# Reading a minibinder interface on a DjlA domain protein

The target is a co-chaperone DjlA N-terminal domain-containing protein, possibly just one domain of it, and the binder is a helical miniprotein of 86 residues.

Target sequence: MLNSEKIGNEFYQNLGKLFYAVAMADNNVRPIEIKRLRKYVRQHWLDIDEVEDEFHTDAAYQIEIVFDWLNGEEKYSEEYFKEFKEFYKEHPEKFTEPIKKLVVETAESIAKSFAGKNRSEMLAIFKLKQLFNH

Starting binder: SNDENWRLIQKYRRAKKEDQKKYVKEIVKRIREVKDLDDLILFLWMAKMLMTEEDFEKFKKEVLEIFKKSKNKRLIKILKRVFELN

Predicted complex (target, then binder):
């Protein structure tokens, strides 16, 4: 692993882009989706980076920070899914199988009611799963 | 840079409570210096996420004073969102 700070910051920022893209897939980010993302970051993502100086233990908050930024500007979903895809293709080594599983689980938590009524969010999650499976 | 802004927020967060007010002042000072609008907006969201409620209220008052005469519509919209203004 090269520079933990560099790897951690960009990694979390691009996860924020992805989760925003999922939540914004139907052009409406719901308060419950924000709450679900915050819960998942606090319960699961803060613990994945164990080897850092004291300033990196909070790096996973950047998932929420980037999400809130993009939501505050009402950015288009497709551009940020594309940016995540490009990051993944350039840095596939950062996405171990446990990490891929956690990414998919977080996206699914955001889009919990994807049965029929949230088809756009379900399609975004399907595209994510296809990206991770080649 | 965003990395420098992030480090300053982390210094604030790790500081003892009595020193945090000093870092709030440092962060406000840095806000005046950030030239790129995207970097400024991200920095505002960092502060909202990681400052205590008390410190964020002080930060809000200072930042609104800095930008009170701004006519940049994008910045004004974001300030309303970050600071939850009507």
């Amino acid at each position: 692993m090269l520079n933990s700070e560099k790897i951690g910051n960009e990694f979390y920022q691009n996860l924020g882009k992805l989760f925003y893209a999922v939540a914004m897939a139907d052009n409406n980010v719901r308060p419950i989706e924000i709450k679900r993302l915050r819960k998942y970051v606090r319960q699961h993502w803060l613990d994945i980076d164990e080897v850092e100086d004291e300033f990196h233990t909070d790096a996973a908050y950047q998932i929420e920070i980037v999400f809130d930024w993009l939501n505050g500007e009402e950015k288009y979903s497709e551009e940020y899914f594309k940016e995540f895809k490009e990051f993944y293709k350039e840095h596939p080594e950062k996405f171990t199988e446990p990490i891929k599983k956690l990414v998919v689980e977080t996206a699914e938590s955001i889009a919990k009611s994807f049965a029929g009524k949230n088809r756009s969010e379900m399609l975004a999650i399907f595209k994510l799963k296809q990206l991770f499976n080649h | 840079s965003n990395d420098e802004n992030w480090r300053l927020i982390q210094k604030y967060r790790r500081a003892k409570k009595e020193d945090q007010k000093k870092y709030v002042k440092e962060i406000v000072k840095r806000i005046r210096e950030v030239k790129d609008l995207d970097d400024l907006i991200l920095f505002l969201w960092m502060a909202k996420m990681l400052m205590t409620e008390e410190d964020f209220e002080k930060f809000k008052k200072e930042v609104l004073e800095i930008f009170k005469k701004s006519k940049n519509k994008r910045l004004i919209k974001i300030l309303k969102r970050v600071f939850e203004l009507n």

The binder meets the target with three helices. Helix 1 lays W6 against target D58, A59, Q62 and I65, and reaches acidic groups with R7 and R13. Helix 3 spreads I41, L42, W45, M46, M49 and L50 over a largely hydrophobic strip formed by target Y61, I65 and W69. Helix 5 pairs R74 and R81 with target E73 and E74.

All structures and binding changes here come from computation, and none has been observed experimentally. Edits always refer to the binder, and each variant is made from and compared with the current lead, initially the starting design.

## 1. Q10R/R74K

Q10, on helix 1, only grazes target F55 and D58. R74, on helix 5, forms a salt bridge with target E73, close to the target's positive K75. Predicted affinity decreases, and the binder cannot be placed reliably. Lysine keeps the charge but may lack arginine's reach, although Q10R could equally be responsible.

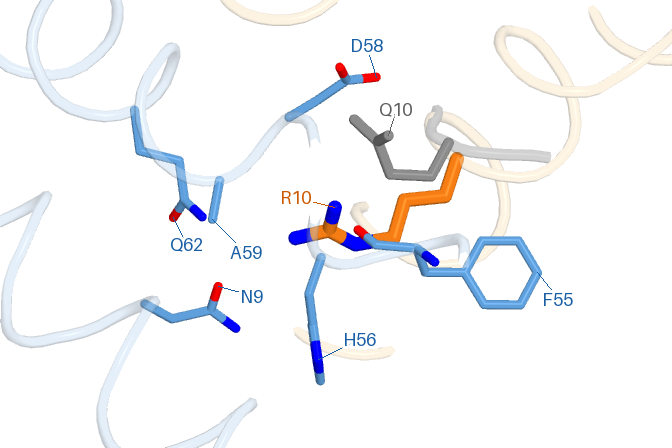
Q10R on the earlier pose near target F55 and D58, with the old side chain gray, the new one orange and target residues blue, as in every close-up. Each close-up shows one of several predicted models, with close polar atoms joined by dashes; the text goes by what most predictions agree on, which may be fewer bonds.

## 2. R74Y

Here the arginine paired with target E73 is replaced on its own. The modelled interface deteriorates sharply, leaving no dependable binding arrangement. Tyrosine cannot form a salt bridge, which suggests that this charge pair helps anchor helix 5.

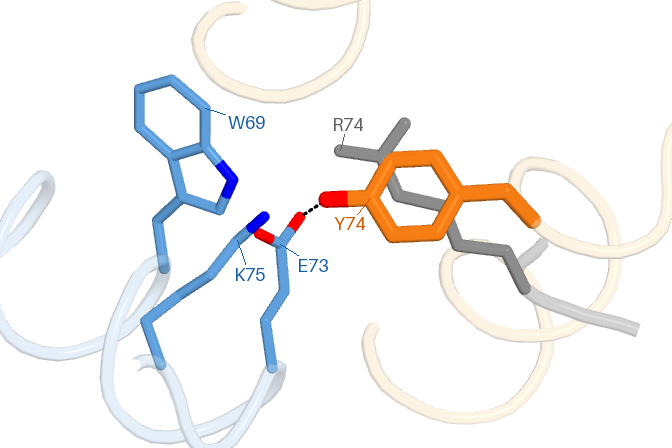
R74Y beside target W69, E73 and K75.

## 3. R7Q/I41L/L42R

R7 pairs with target E5, while on helix 3 I41 rests on target W69 and L42 on I65 and W69. The combination is predicted to be damaging, and the binder docks differently.

Q7 has no lasting partner, and L41 moves to target Y61. The binder's new R42 lies against target Y61 and forms salt bridges with E64 and D68, but also approaches the target's own R38 and R42. The new charge pairs apparently do not repay that repulsion and the lost packing.

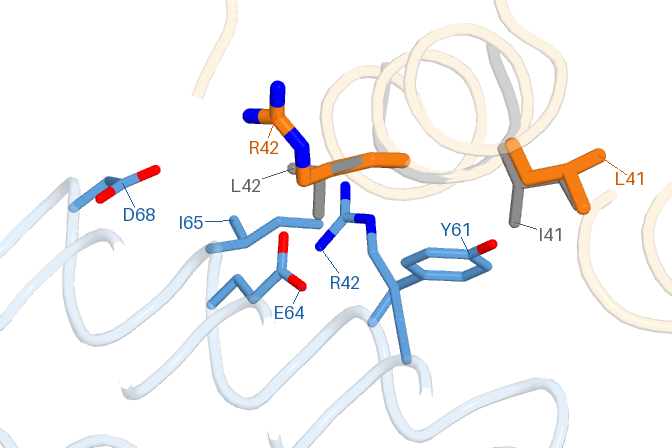
L42R and I41L near target R42, Y61, E64 and D68, with the old binder laid onto the new pose.

## 4. W45M/I78L

W45, on helix 3, covers target D68 and W69, and I78, on helix 5, leans on E73. Predicted affinity decreases steeply, and the docking becomes uncertain. Flexible methionine may give a less defined packing surface than tryptophan, but the two edits are not separated here.

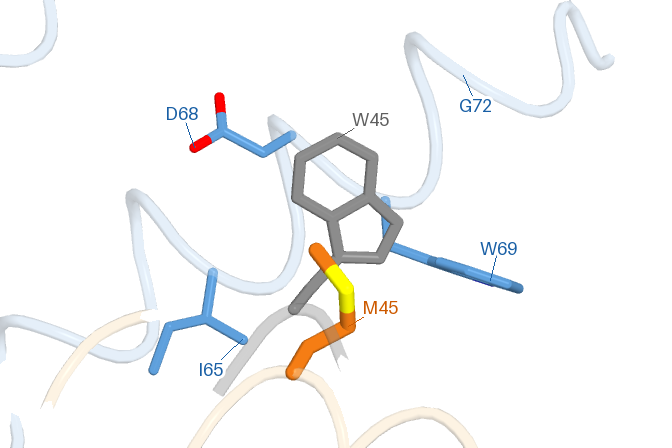
W45M near target I65, D68 and W69.

## 5. L42W

L42 sits against target I65 and W69. Exchanging it alone is predicted to be highly damaging, and no trustworthy complex emerges. Since tryptophan is also hydrophobic, size is the likely problem: its rigid double ring may hold the helices apart.

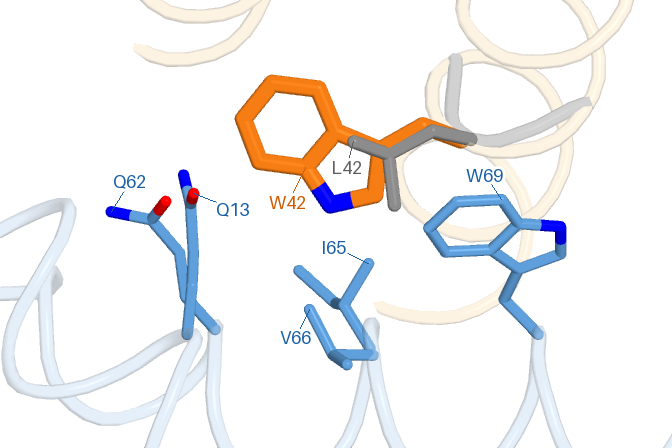
L42W on the earlier pose, among target I65, V66 and W69.

## 6. R14K/L50I

R14 lies along target E54 and hydrogen-bonds to its backbone and to T57. L50 touches target Y61. Both edits are conservative. The modelled interface deteriorates, and the binder's position is unresolved. Lysine offers fewer hydrogen-bonding options than arginine, and isoleucine branches nearer the backbone than leucine; either difference could matter.

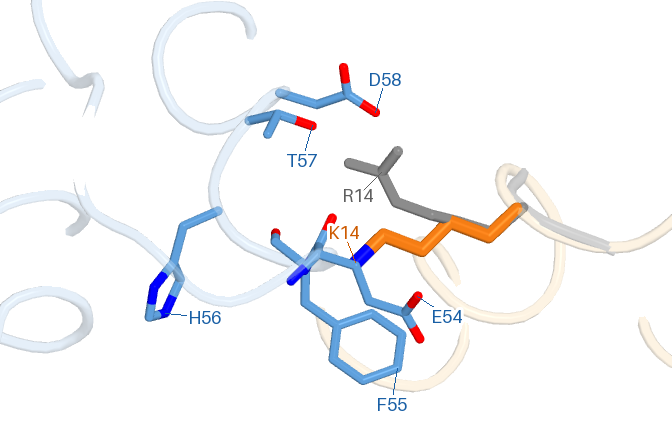
R14K on the earlier pose, near target E54, F55 and T57.

## 7. R13Q/I41L/L42F

R13 makes a salt bridge from helix 1 to target D58. I41 and L42 both contact target W69, and L42 also meets I65. A large decrease in affinity is predicted, with no credible placement. Glutamine gives up the charge pair, and phenylalanine may crowd position 42 as tryptophan seems to, but neither can be singled out.

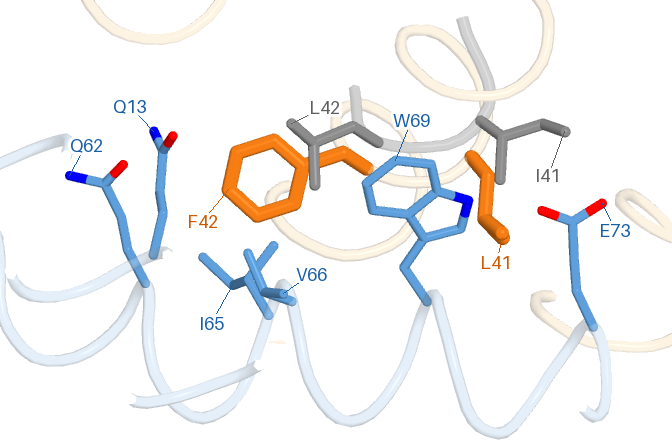
L42F and I41L on the earlier pose, facing target I65, V66 and W69.

## 8. W6H

W6 spans target D58, A59, Q62 and I65. Histidine here is predicted to be damaging. The binder shifts to another orientation, in which H6 makes no consistent contact with the target. The smaller, more polar ring probably cannot cover the patch that holds helix 1 in place.

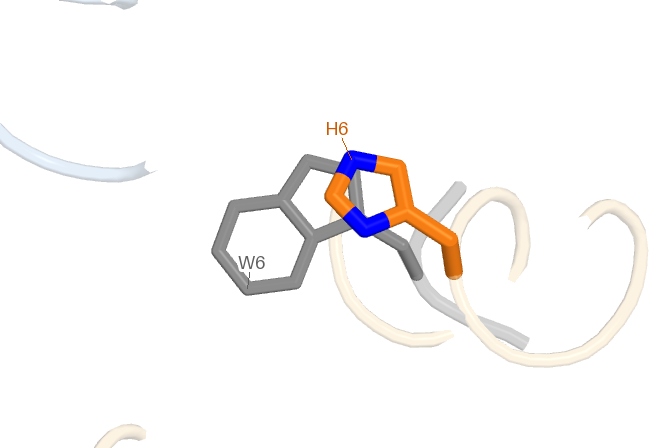
W6H with the old binder laid onto the new pose and no target residue near enough to draw.

## 9. D38H/R74E/K77R

D38 touches target W69 and lies near the similarly charged E73. R74 pairs with that glutamate, and K77 has no regular partner. The modelled interface deteriorates severely, and no clear docking remains. Whatever relief comes from removing the charge at 38, R74E puts an acid where the salt bridge was, a plausible source of repulsion.

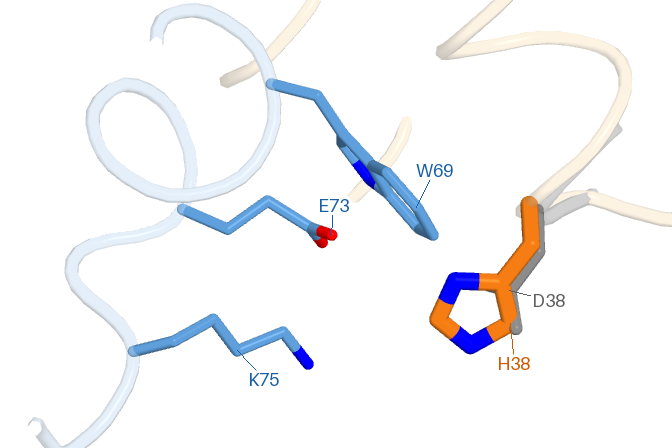
D38H on the earlier pose, beside target W69, E73 and K75.

## 10. W6D/R13Y/M46V

W6 covers the patch around target A59, R13 pairs with D58, and M46 reaches I65 from helix 3. Together the edits are predicted to be very damaging, and the complex is poorly defined. Helix 1 loses both its large ring and a salt bridge, and gains an acid that would likely repel target D58. Valine may also be too short to reach I65.

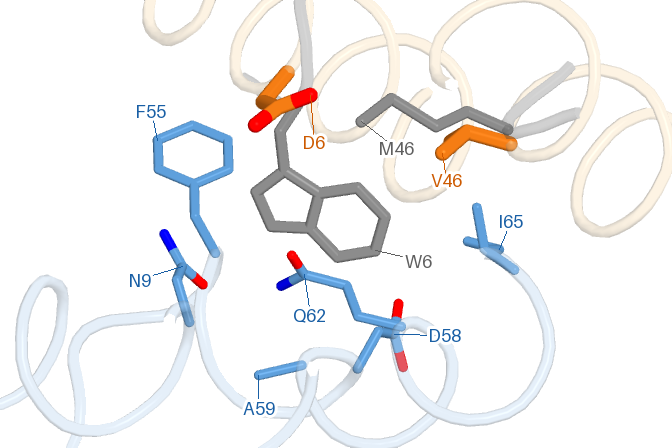
W6D and M46V on the earlier pose, near target D58, A59, Q62 and I65.

## 11. I78L

I78, which rests against target E73, now changes alone. Predicted affinity decreases. L78 still touches E73, while far away the hydrogen bond from binder R14 to target T57 disappears. The local contacts do not explain the result. The milder loss than in variant 4 suggests that W45M contributed there.

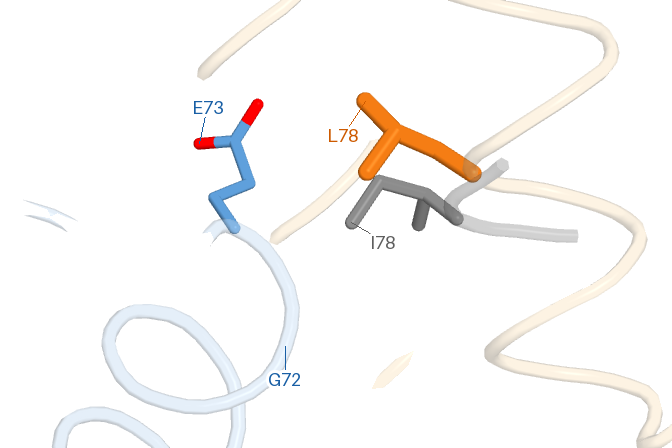
I78L next to target G72 and E73.

## 12. R7I/R13Q/L50Y

R7 and R13 form salt bridges with target E5 and D58, and L50 meets Y61. The modelled interface deteriorates greatly, and the binder finds no convincing position. Neutralizing both arginines probably weakens the attraction of helix 1 to this acidic surface, though the bulkier tyrosine may also interfere.

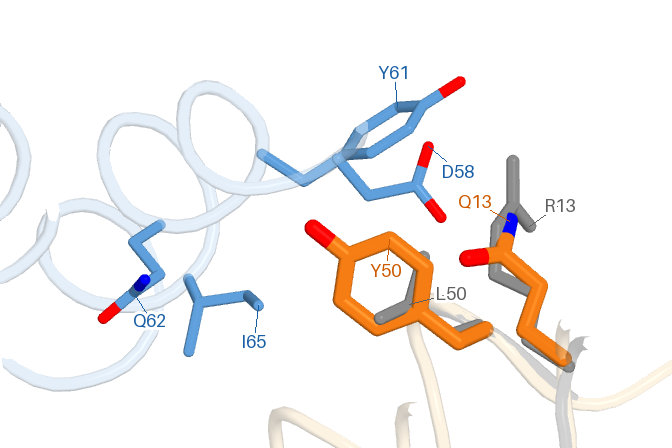
L50Y and R13Q on the earlier pose, near target D58 and Y61.

## 13. R7L/R13E/R81L

Besides the R7 and R13 pairs with target E5 and D58, this variant alters R81, which binds target E74 and the backbone of G72. Predicted affinity decreases drastically, and the orientation is left in doubt. Leucine can replace none of these polar bonds, and E13 would face target D58, so charge mismatch is a reasonable inference.

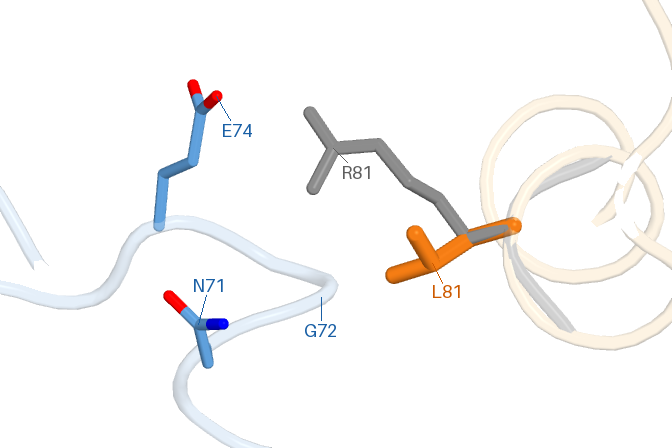
R81L on the earlier pose, beside target N71, G72 and E74.

## 14. M49Y

M49, on helix 3, lies against target E64 and I65. The edit is predicted to be advantageous, and this variant becomes the current lead.

Y49 keeps both contacts, adds target Y61, and hydrogen-bonds to target R42 and E64. Tyrosine seems to suit the border of the hydrophobic strip, where its ring can pack while its hydroxyl meets charged neighbours. Elsewhere, binder W6 gains contact with target N9, and R14 loses its bond to T57.

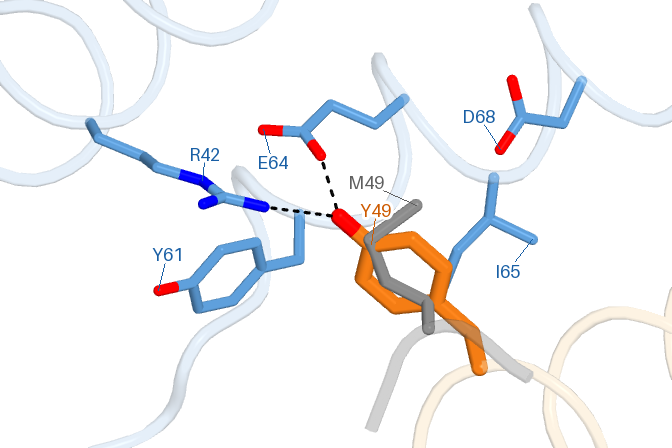
M49Y among target R42, Y61, E64, I65 and D68.

## 15. R7K/L42Y

In the current lead, R7 pairs with target E5, and L42 lightly brushes target Q13, I65, V66 and W69. The pair of edits is predicted to be strongly damaging, with no reliable fit to the target. R7K may contribute, but the result again agrees with position 42 having too little room for an aromatic ring.

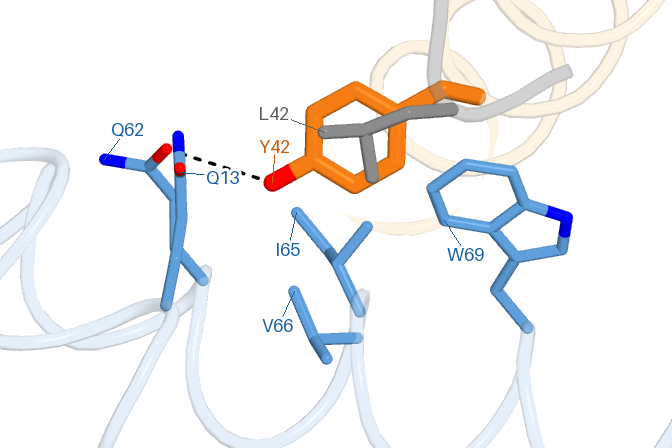
L42Y near target Q13, I65, V66 and W69.

## 16. V34T/W45L/S70T

V34 and S70 lie in binder loops and do not engage the target, whereas W45 covers target D68 and W69. The modelled interface improves, and all three edits enter the current lead.

L45 keeps both contacts, and neither threonine acquires any. Binder R81 gains a salt bridge and a backbone hydrogen bond with target D68, and I41 reaches E73. Binder D3 and W6 lose target N9, and I78 loses its packing against E73. Leucine, smaller than tryptophan and more compact than methionine, may open access to D68 while preserving the packing, but the loop edits could share the credit.

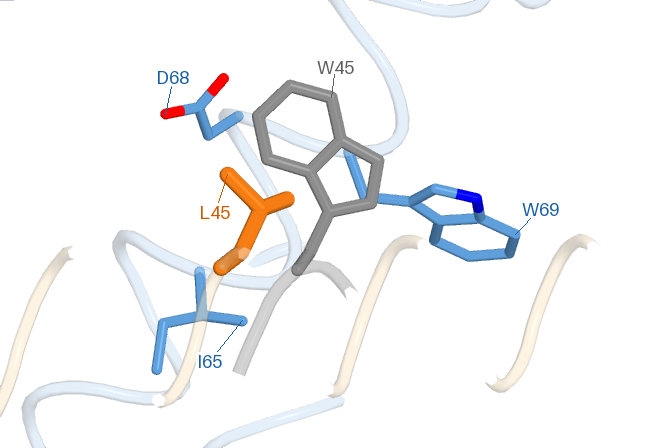
W45L facing target I65, D68 and W69.

## 17. L42R/R81N

L42 now rests on target W69. R81 lies along target D68 and G72, binding both the side chain and the backbone of D68. Predicted affinity decreases heavily, and the binder has no well-supported placement. Arginine brings charge to a hydrophobic spot, while short, neutral asparagine cannot keep the salt bridge. Both probably cost something.

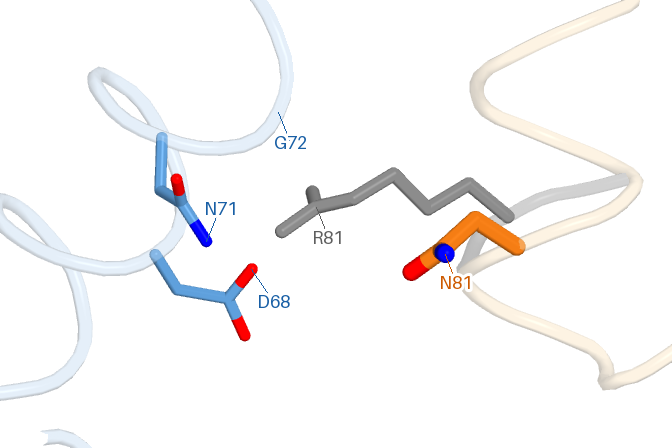
R81N on the earlier pose, near target D68, N71 and G72.

## 18. M51L/I78A

M51 sits in a loop with no persistent target contact, and I78 now only skims target E73. Predicted affinity increases, so both edits are kept.

Neither new side chain holds on to the target. Instead, binder K48 gains a salt bridge with target D68, and K77 binds E74 and the backbone of G72, while I41 loses E73. Alanine may let helix 5 settle in a way that neither isoleucine nor leucine allows, although its effect cannot be separated from that of M51L.

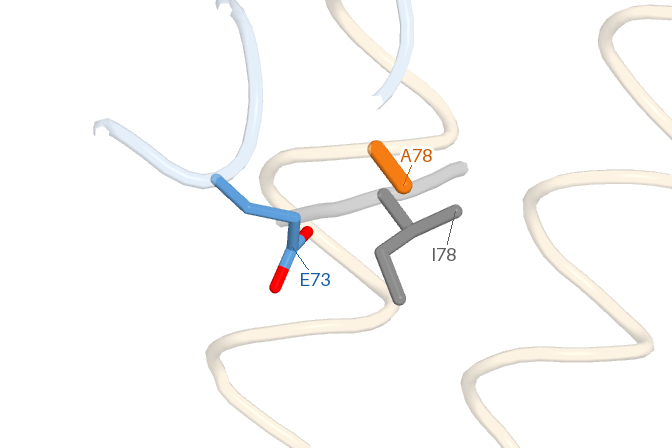
I78A beside target E73.

## The resulting design

Variant 18 is the best overall. It carries V34T/W45L/M49Y/M51L/S70T/I78A, has a confidently modelled interface, and is predicted to bind far better than the starting design.

Final binder: SNDENWRLIQKYRRAKKEDQKKYVKEIVKRIRETKDLDDLILFLLMAKYLLTEEDFEKFKKEVLEIFKKTKNKRLIKALKRVFELN

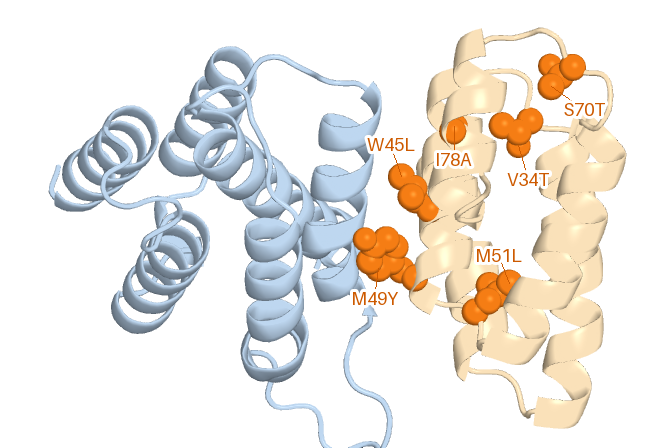
The final complex, with the target pale blue, the binder pale orange and side chains that differ from the start as orange spheres.

## What this target wants

The predictions favor a compact hydrophobic centre. Binder I41, L42 and L45 gather on target W69, and L50 meets Y61. At the edge of this patch, tyrosine suits position 49; in the final model it lies against target E64, I65 and D68 and hydrogen-bonds to D68. Helix 1 favors the broad ring of W6 over target D58, A59 and Q62.

Around that centre, the models favor long, positive side chains facing the target's acids: binder R13 for D58, K48 and R81 for D68, R74 for E73, and K77 for E74. Single edits directly support W6, L42, Y49 and R74. The case for the others rests on contacts and combined edits, as does that for a small residue at 78.

The predictions argue against aromatic or charged residues at 42, smaller polar residues at 6, leucine at 78, and neutralizing or reversing the arginines that pair with the target's acidic rim.